# Sequential mutation of a nanobody against a MerR family transcriptional regulator

The target is a transcriptional regulator of the MerR family from Actinomycetes; the sequence shown may be one domain of it.

Target sequence: MPDAANFDDVDYPTYTTGQVARMLTVQQAFLRSLDAADIITPQRSPGGHRRYSRRQVTLIVRLREQLDEGHTLAAAVRITDLQDQLEQAHTEISRLRNQPRQ

Starting nanobody: QVQLVESGGALVQPGGSLRLSCAASGFVSRILEMRWYRQAPGKEREWVAGMYSRSGKTSYEDSVKGRFTISRDDARNTVYLQMNSLKPEDTAVYYCNVISRHDYWGQGTQVTVSS

In silico complex, binder last:
């Protein structure tokens, strides 16, 4: 079987810029602008071509939603970061609540 | 835990049609993107079709464009893939994928196109 382990790795560099643009119906220029702004920086192949991971594609989907709600890119980045921080905080609260008393 | 469940996979003759369904098991919060992937024996899982939930805009891999249609039924909270003019090369396990804050995957349903 070809490499099922690569697909299981959410950070594996899989998709070209053209593939992501087609998959998400976004412009390639938009994807390149995210890279130029250091918001989403895909790994480069030996030939210099961008390769996006599944995690990065998911973040692009989340950013697109915020932009289409009318937020600026800066606000979209901040909102997705805050969403992630909130999830992390909820996870930590659950962990602490499940600790045995000492 | 949220789980996606695909159904509708079957053995069909070339030129036939199938409709695949994908339903959430449990409660899935706001869905931003819906997709279908497939994995043929000996190949990597590949993207087939997608839909942007906000706009309903769809996209397709070139080899299925014009033959496959992704759609949804909001009343049933279900995503579909209508597959027409099926070919032997469409034989694969088909997976539903949705994105909210995270990406969620189904277990797959087998489609076999055989003369």
């Amino acid at each position: 079987m070809p490499d099922a382990a690569n697909f299981d790795d959410v950070d594996y560099p899989t998709y070209t810029t053209g593939q992501v643009a087609r998959m998400l119906t976004v412009q390639q220029a938009f994807l390149r602008s995210l890279d130029a702004a250091d918001i989403i920086t895909p790994q480069r192949s030996p030939g210099g071509h961008r390769r996006y991971s599944r995690r990065q594609v998911t973040l692009i989907v989340r950013l697109r939603e915020q932009l289409d709600e009318g937020h600026t890119l800066a606000a979209a980045v901040r909102i997705t970061d805050l969403q992630d921080q909130l999830e992390q905080a909820h996870t930590e609260i659950s962990r602490l609540r499940n600790q045995p008393r000492q | 835990q949220v789980q996606l469940v695909e159904s509708g996979g079957a053995l069909v003759q070339p030129g036939g049609s199938l409709r695949l369904s994908c339903a959430a098991s449990g409660f899935v919060s706001r869905i931003l993107e819906m997709r279908w992937y497939r994995q043929a024996p000996g190949k990597e899982r590949e993207w087939v079709a997608g839909m942007y939930s906000r706009s309903g805009k769809t996209s397709y891999e070139d080899s299925v464009k014009g033959r496959f249609t992704i759609s949804r039924d909001d009343a049933r909270n279900t995503v579909y893939l209508q597959m027409n003019s099926l070919k032997p090369e469409d034989t694969a396990v088909y997976y539903c994928n949705v994105i909210s804050r995270h990406d969620y995957w189904g277990q797959g349903t087998q489609v076999t196109v055989s003369s």

All structures and binding effects described here are computed predictions; none has been measured in the laboratory. Residues are numbered sequentially along each chain as shown.

## 1. Ser29Phe

For the Ser29Phe variant, the interface with the target is predicted to be far worse, and the starting design remains the incumbent. Ser29 lies in CDR1 and has no steady contact with the target. The mutation replaces a small polar side chain with a large aromatic one, and the modelling no longer settles on a reliable bound arrangement. Since Ser29 has no contact to lose, the interface itself does not explain the result.

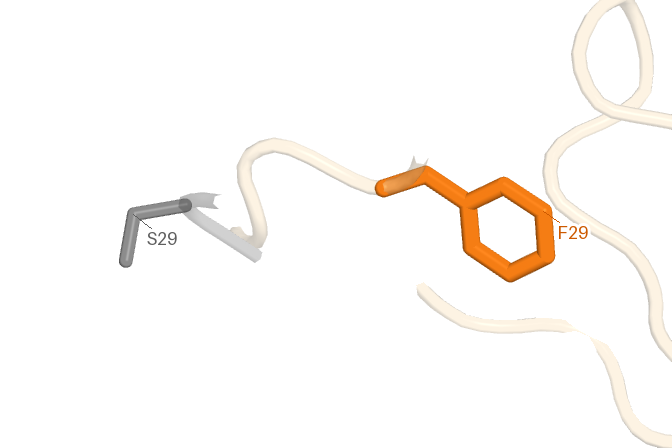
Ser29Phe in CDR1, modelled on the incumbent's pose, with the old side chain gray and the new one orange; no target residue (these would be blue) is close enough to be drawn. Dashes in these pictures mark polar contacts in a single prediction; the discussion ignores those that don't recur across predictions.

## 2. Arg101Met

The Arg101Met variant should bind the target much less tightly than the incumbent, which is retained. In the incumbent, Arg101 of CDR3 forms a salt bridge with the target's Glu87. Methionine is uncharged and cannot replace that interaction, and the variant has no dependable predicted pose. Whether the lost charge alone accounts for so large a drop is uncertain.

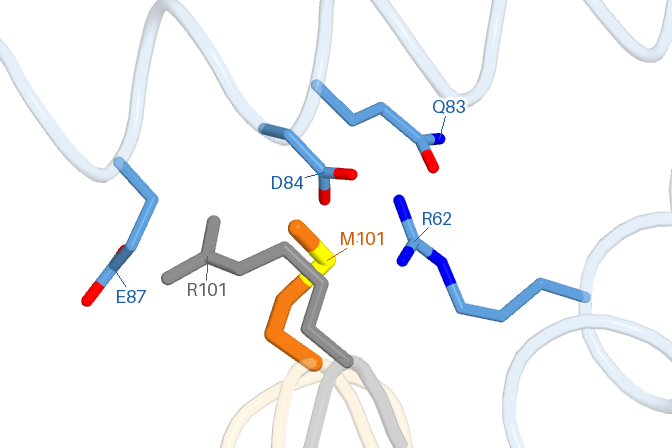
Arg101Met in CDR3, shown with target residues Arg62, Gln83, Asp84 and Glu87.

## 3. Val28Thr

The Val28Thr variant is a keeper: it is predicted to bind the target better, and it becomes the incumbent. Residue 28 is in CDR1, and neither the old valine nor the new threonine has a steady contact with the target. The one recorded gain is at a distance, where the binder's Arg101 now also rests against the target's Gln83. How a mutation at residue 28 brings this about is not evident from the contacts.

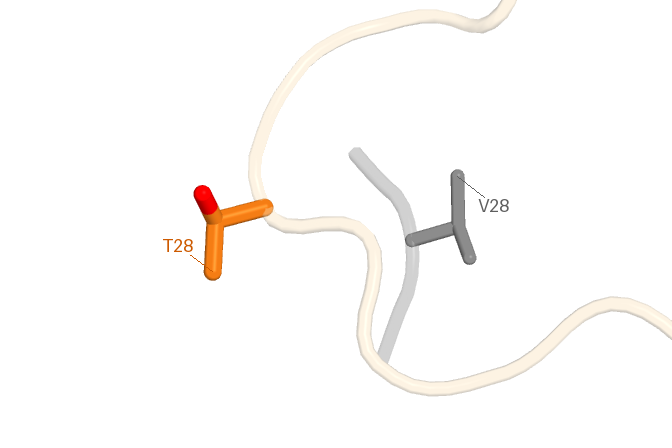
Val28Thr in CDR1, with the old binder laid onto the new pose; no target residue is close enough to be drawn.

## 4. Leu32Phe, Glu33Trp, Ser59Phe, Asp103Ser

With Leu32Phe, Glu33Trp, Ser59Phe and Asp103Ser together, the predicted affinity of the binder for the target falls sharply, and the Val28Thr design stays the incumbent. There, Leu32 (CDR1) lies against the target's Val61, Arg62 and Glu65, while Glu33 (CDR1) forms a salt bridge with Arg64. Ser59 (CDR2) hydrogen-bonds to the backbone of Met23, and Asp103 (CDR3) pairs with the target's Arg54. The mutations remove both acids and introduce three bulky aromatics, which probably strains the interface. No trustworthy pose emerges, and the four effects cannot be separated.

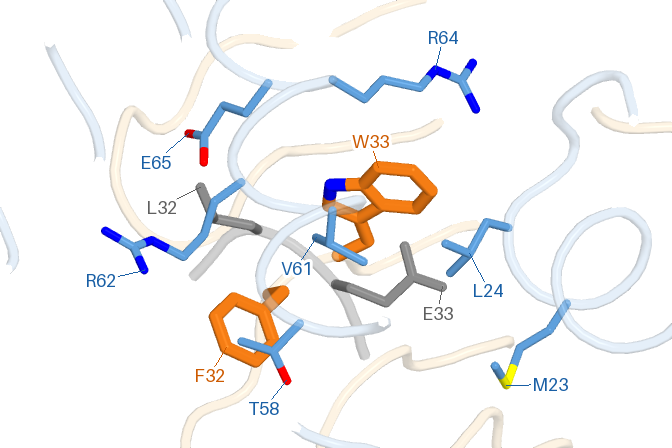
Leu32Phe and Glu33Trp in CDR1, shown with target residues Met23, Leu24, Thr58, Val61, Arg62, Arg64 and Glu65.

## 5. Glu33Phe, Lys57Asn, Arg101Trp, Asp103Tyr

For the variant carrying Glu33Phe, Lys57Asn, Arg101Trp and Asp103Tyr, the interface with the target is predicted to be far worse, so the incumbent is unchanged. The salt bridges from Glu33 to the target's Arg64 and from Asp103 to its Arg54 can no longer form. Lys57 (CDR2) had rested against Thr25. Arg101 had contacted Gln83, including a hydrogen bond to its backbone, although it also sat near the like-charged Arg62. Losing two acids opposite target arginines is a plausible contributor, but the combination hides each mutation's share, and the new side chains have no reliable placement.

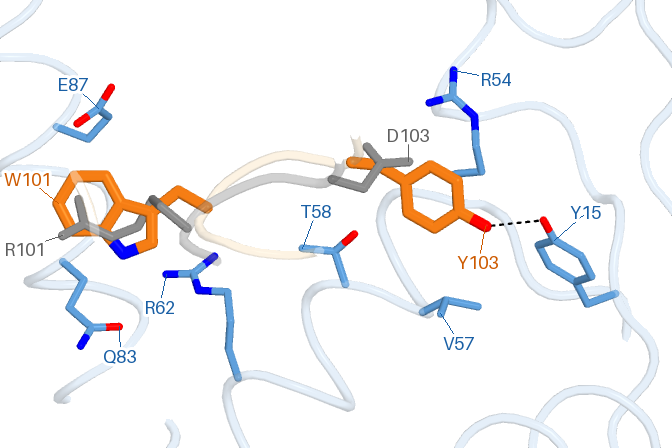
Arg101Trp and Asp103Tyr in CDR3, shown with target residues Tyr15, Arg54, Val57, Thr58, Arg62, Gln83 and Glu87.

## 6. Ile99Leu

The Ile99Leu variant should bind the target far less tightly than the incumbent, which stays in place. Ile99, in CDR3, sits against the target's Val61. Leu99 still reaches Val61 and touches Thr58 as well, while the binder's Tyr37 loses a hydrogen bond to the target's Tyr15. The two side chains are equally large and equally nonpolar, so the difference may lie in shape, with leucine branching further from the backbone. The contacts alone do not account for the size of the drop.

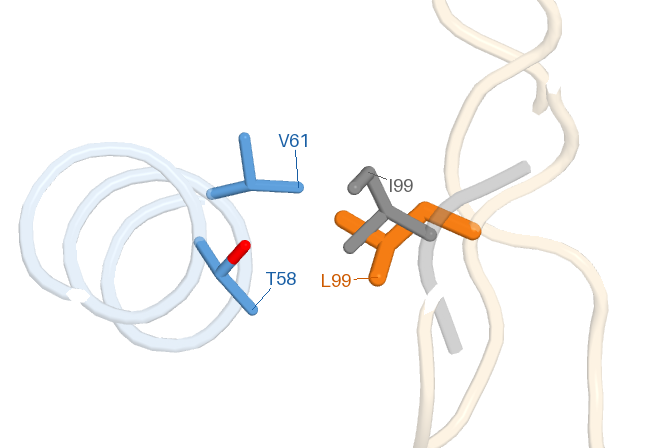
Ile99Leu in CDR3, shown with target residues Thr58 and Val61.

## 7. Asp103Gln

The Asp103Gln variant is one to drop: it is predicted to bind the target far worse, and the incumbent stands. Asp103 in CDR3 forms a salt bridge with the target's Arg54. Glutamine is polar but uncharged, so it cannot form that pairing, and the bound pose becomes unreliable. The likely cause is the loss of negative charge opposite Arg54.

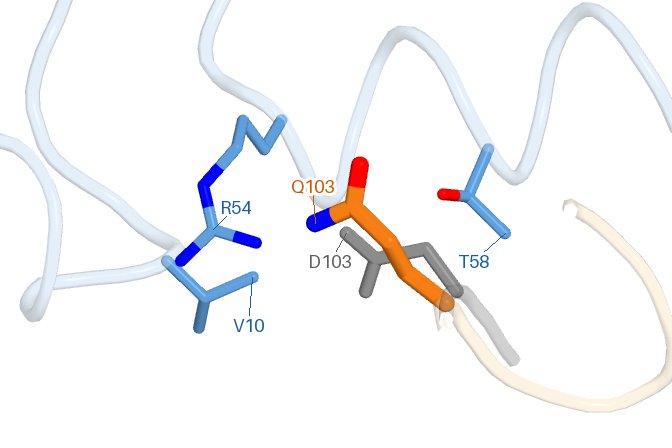
Asp103Gln in CDR3, modelled on the incumbent's pose, shown with target residues Val10, Arg54 and Thr58.

## 8. Asp103Ile

With Asp103Ile, the predicted affinity of the binder for the target falls steeply, and the incumbent is kept. The same salt bridge to the target's Arg54 is at stake. Isoleucine has neither charge nor polarity to offer the arginine, and again no firm pose is found. A nonpolar side chain facing a charged partner is probably the problem.

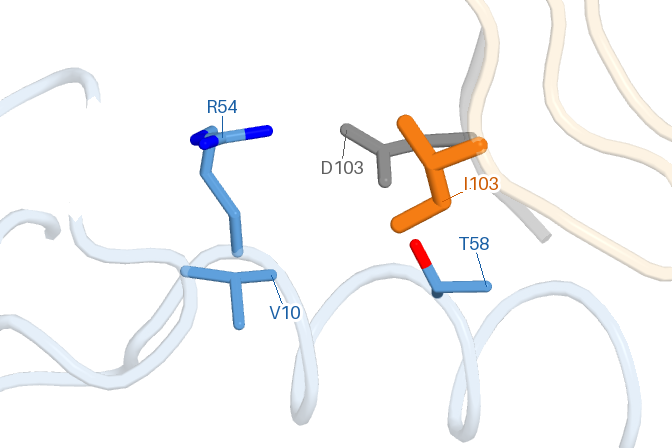
Asp103Ile in CDR3, modelled on the incumbent's pose, shown with target residues Val10, Arg54 and Thr58.

## 9. Leu32His, Arg35Met, Ile99Ser, His102Lys

For the variant with Leu32His, Arg35Met, Ile99Ser and His102Lys, the interface with the target is predicted to be far worse, and the incumbent is retained. Leu32 and Ile99 both lie against the target's Val61, and their replacements are more polar. Arg35 (CDR1) makes only light contact with the target, around Met23, Leu24, Val57 and Val61. His102 (CDR3) hydrogen-bonds to Glu87 and rests against it. Weakened nonpolar contact around Val61 is a reasonable inference, but the variant has no dependable pose and the mutations cannot be judged individually.

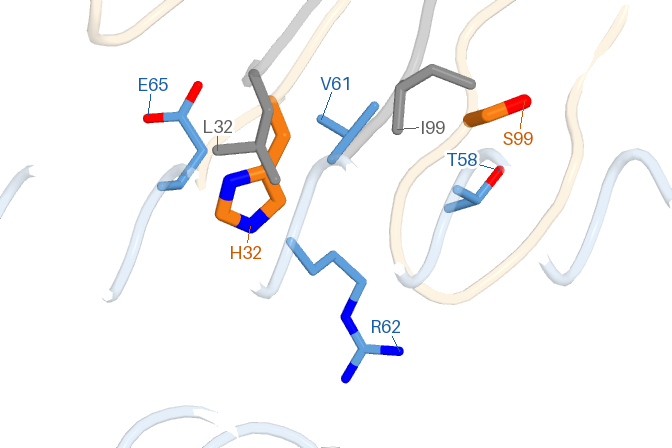
Leu32His in CDR1 and Ile99Ser in CDR3, shown with target residues Thr58, Val61, Arg62 and Glu65.

## 10. Arg30Leu, Leu32Glu, Ile99Glu, Arg101Lys

The variant combining Arg30Leu, Leu32Glu, Ile99Glu and Arg101Lys should bind the target far less tightly than the incumbent, which carries on. Arg30 (CDR1) forms salt bridges with the target's Glu65 and Glu69, and leucine cannot. Glutamates at 32 and 99 place charge where nonpolar side chains had met Val61, and Glu32 would also lie near the target's own Glu65. Arg101Lys keeps its positive charge. The altered charge pattern probably disfavors binding, though no single mutation can be blamed and the pose is unresolved.

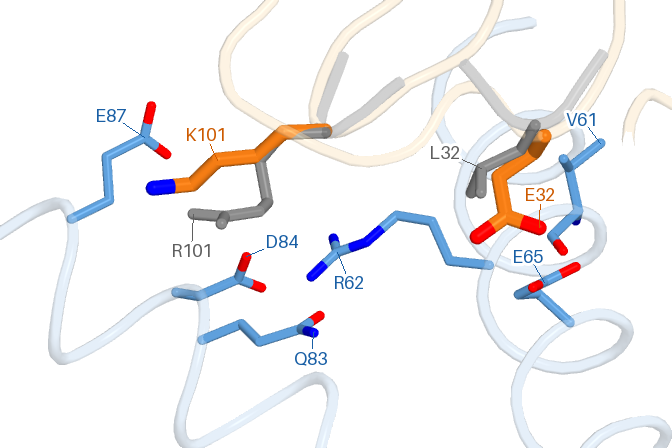
Leu32Glu in CDR1 and Arg101Lys in CDR3, modelled on the incumbent's pose, shown with target residues Val61, Arg62, Glu65, Gln83, Asp84 and Glu87.

## 11. Arg54His

The Arg54His variant is another to drop: it is predicted to bind the target far worse, leaving the incumbent in place. The binder's Arg54, in CDR2, forms salt bridges with the target's Glu65 and Glu69 and lies along Asp68 and Glu69. His54 has no steady target contact, and the whole binder adopts a different pose. Histidine is shorter and mostly uncharged at neutral pH, so it is probably a poor substitute beside these acids.

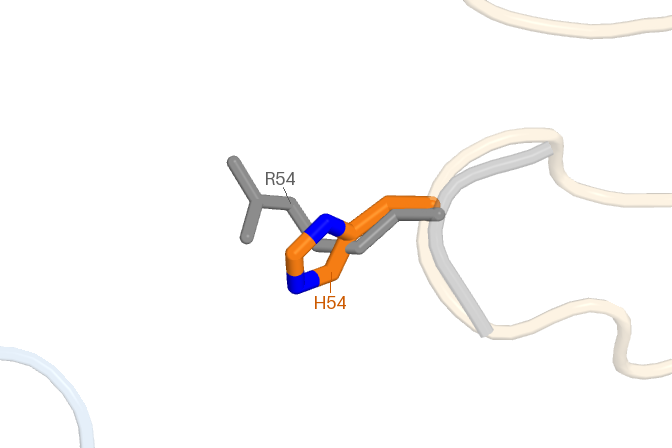
Arg54His in CDR2, with the old binder laid onto the new pose; no target residue is close enough to be drawn.

## 12. Glu33Met, Ser55Asp, Arg101Thr, Asp103Glu

With Glu33Met, Ser55Asp, Arg101Thr and Asp103Glu, the predicted affinity of the binder for the target rises, and all four mutations join Val28Thr in the new incumbent. Met33 gives up the salt bridge to Arg64 but rests against the target's Leu24 and Val61. Glu103 keeps the salt bridge to Arg54 and also lies against it. Thr101 makes only slight contact, while Asp55 (CDR2), like the serine before it, has no steady contact. Ile99 now reaches Thr58 as well as Val61, although Tyr37 loses its hydrogen bond to Tyr15. Better nonpolar contact at Met33 may help, but the gain belongs to the set.

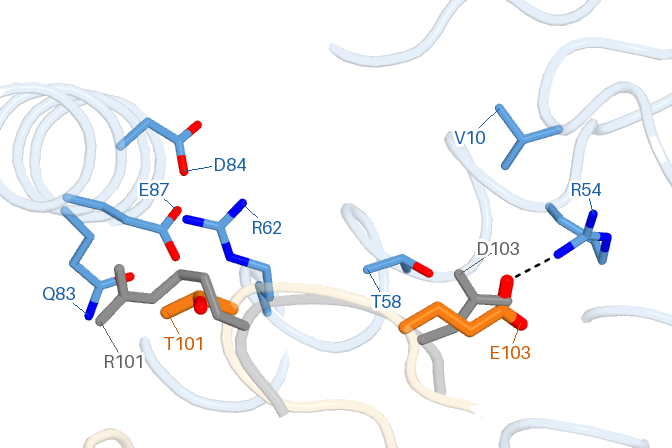
Arg101Thr and Asp103Glu in CDR3, shown with target residues Val10, Arg54, Thr58, Arg62, Gln83, Asp84 and Glu87.

## 13. Lys57Gln

For the Lys57Gln variant, the interface with the target is predicted to be no better and no worse, so the incumbent keeps Lys57. Both side chains rest against the target's Thr25 from CDR2. Gln57 adds a hydrogen bond to Arg64, yet this brings no predicted benefit. Perhaps the new bond merely offsets what the lysine had contributed.

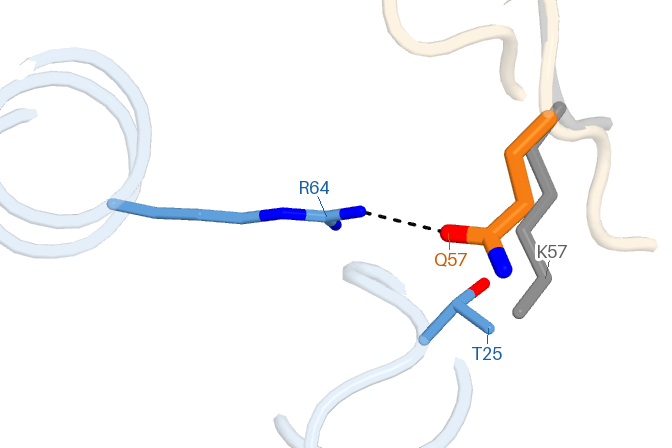
Lys57Gln in CDR2, shown with target residues Thr25 and Arg64.

## 14. Ile99Tyr

The Ile99Tyr variant should bind the target far less tightly than the incumbent, which is unchanged. Tyr99 touches Thr58 and Arg62 and hydrogen-bonds to Arg62, but it gives up isoleucine's contact with Val61. Nearby, Met33 loses Leu24 and Tyr52 (CDR2) loses its packing against Asp68, while Asp55 gains a salt bridge with Arg64. The larger aromatic ring probably disturbs its surroundings, at a cost the new polar contacts do not repay.

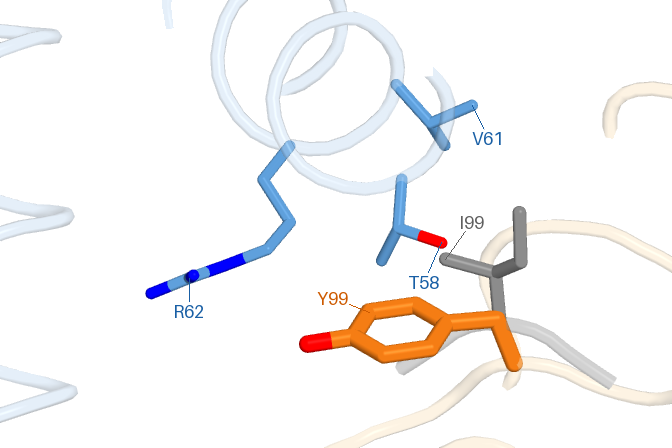
Ile99Tyr in CDR3, shown with target residues Thr58, Val61 and Arg62.

## 15. Ser59Leu, Ile99Thr, Glu103Arg, Tyr104Asn

The variant with Ser59Leu, Ile99Thr, Glu103Arg and Tyr104Asn is to be dropped: it is predicted to bind the target far worse, and the incumbent remains. Leu59 cannot make the side-chain hydrogen bond that Ser59 offers the backbone of Met23. Thr99 is smaller and more polar than the isoleucine that meets Thr58 and Val61. Tyr104 has no steady target contact to lose. Arg103 would set positive charge against the target's Arg54, which is a likely source of repulsion, but the mutations come as a group and no convincing pose results.

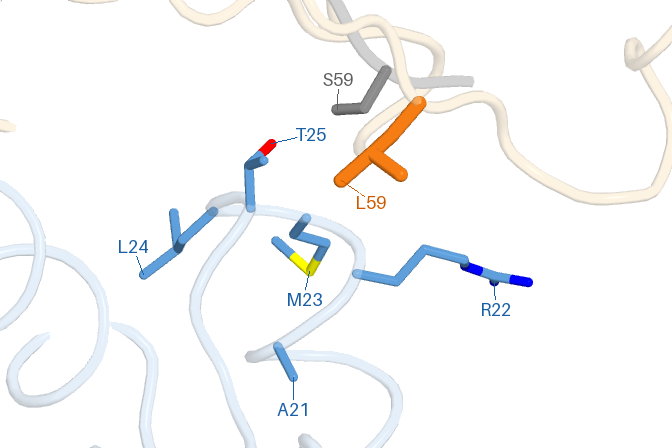
Ser59Leu in CDR2, shown with target residues Ala21, Arg22, Met23, Leu24 and Thr25.

## 16. Ser59Thr, Thr101Lys, His102Lys, Glu103Tyr

With Ser59Thr, Thr101Lys, His102Lys and Glu103Tyr, the predicted affinity of the binder for the target falls heavily, and the incumbent is not replaced. Thr59 still hydrogen-bonds to the target's backbone, now at Arg22, and Lys101 gains a salt bridge with Glu87. Against this, Lys102 loses histidine's contacts with Glu87, and Tyr103 lies against Arg54 and Val57 without a salt bridge. Met33 also loses Val61, while Tyr52 exchanges hydrogen bonds to Glu65 and Asp68 for contacts with Leu24. The missing acid at 103 is a plausible contributor, though its share is not isolated.

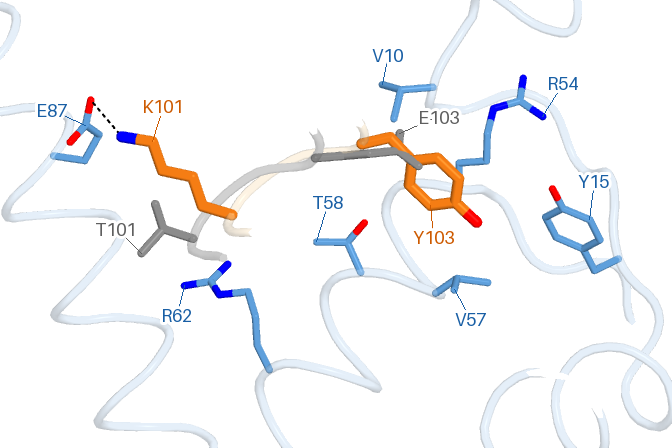
Thr101Lys and Glu103Tyr in CDR3, shown with target residues Val10, Tyr15, Arg54, Val57, Thr58, Arg62 and Glu87.

## Final design

The best design overall is the incumbent set in the twelfth trial, carrying Val28Thr, Glu33Met, Ser55Asp, Arg101Thr and Asp103Glu. It is predicted to bind the target far better than the starting nanobody.

Final nanobody: QVQLVESGGALVQPGGSLRLSCAASGFTSRILMMRWYRQAPGKEREWVAGMYSRDGKTSYEDSVKGRFTISRDDARNTVYLQMNSLKPEDTAVYYCNVISTHEYWGQGTQVTVSS

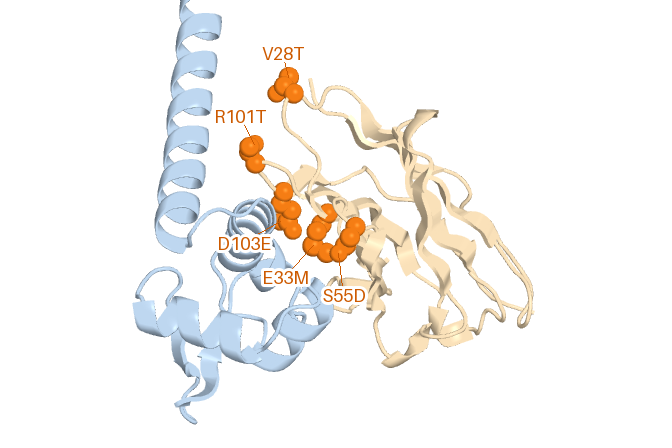
The whole final complex, with the target pale blue, the binder pale orange and the side chains that differ from the start shown as orange spheres.

## What this target wants from a binder

The predictions favor a binder that matches the target's charges around a small nonpolar center. Position 103 calls for an acid facing the target's Arg54: aspartate and glutamate both serve, while glutamine and isoleucine each fail alone. Position 54 favors arginine beside Glu65, Asp68 and Glu69, and histidine does not replace it. Arg30 meets two of the same acids, but its loss is tested only within a group.

At the center, position 99 favors isoleucine against Val61; even leucine is predicted to be much worse, as is tyrosine. Leu32 seems worth keeping, and Met33 suits Leu24 and Val61, although the evidence for both comes from combined mutations. Ser59 and His102 supply polar contacts that are best left alone, with the same reservation. Position 57 tolerates lysine or glutamine.

Position 101 yields no simple rule, since methionine fails alone while threonine belongs to a successful set. Positions without target contact still matter: Val28Thr is predicted to help and Ser29Phe to harm. Above all, the predictions advise against removing the acid at 103, shortening the arginine at 54 or reshaping the side chain at 99.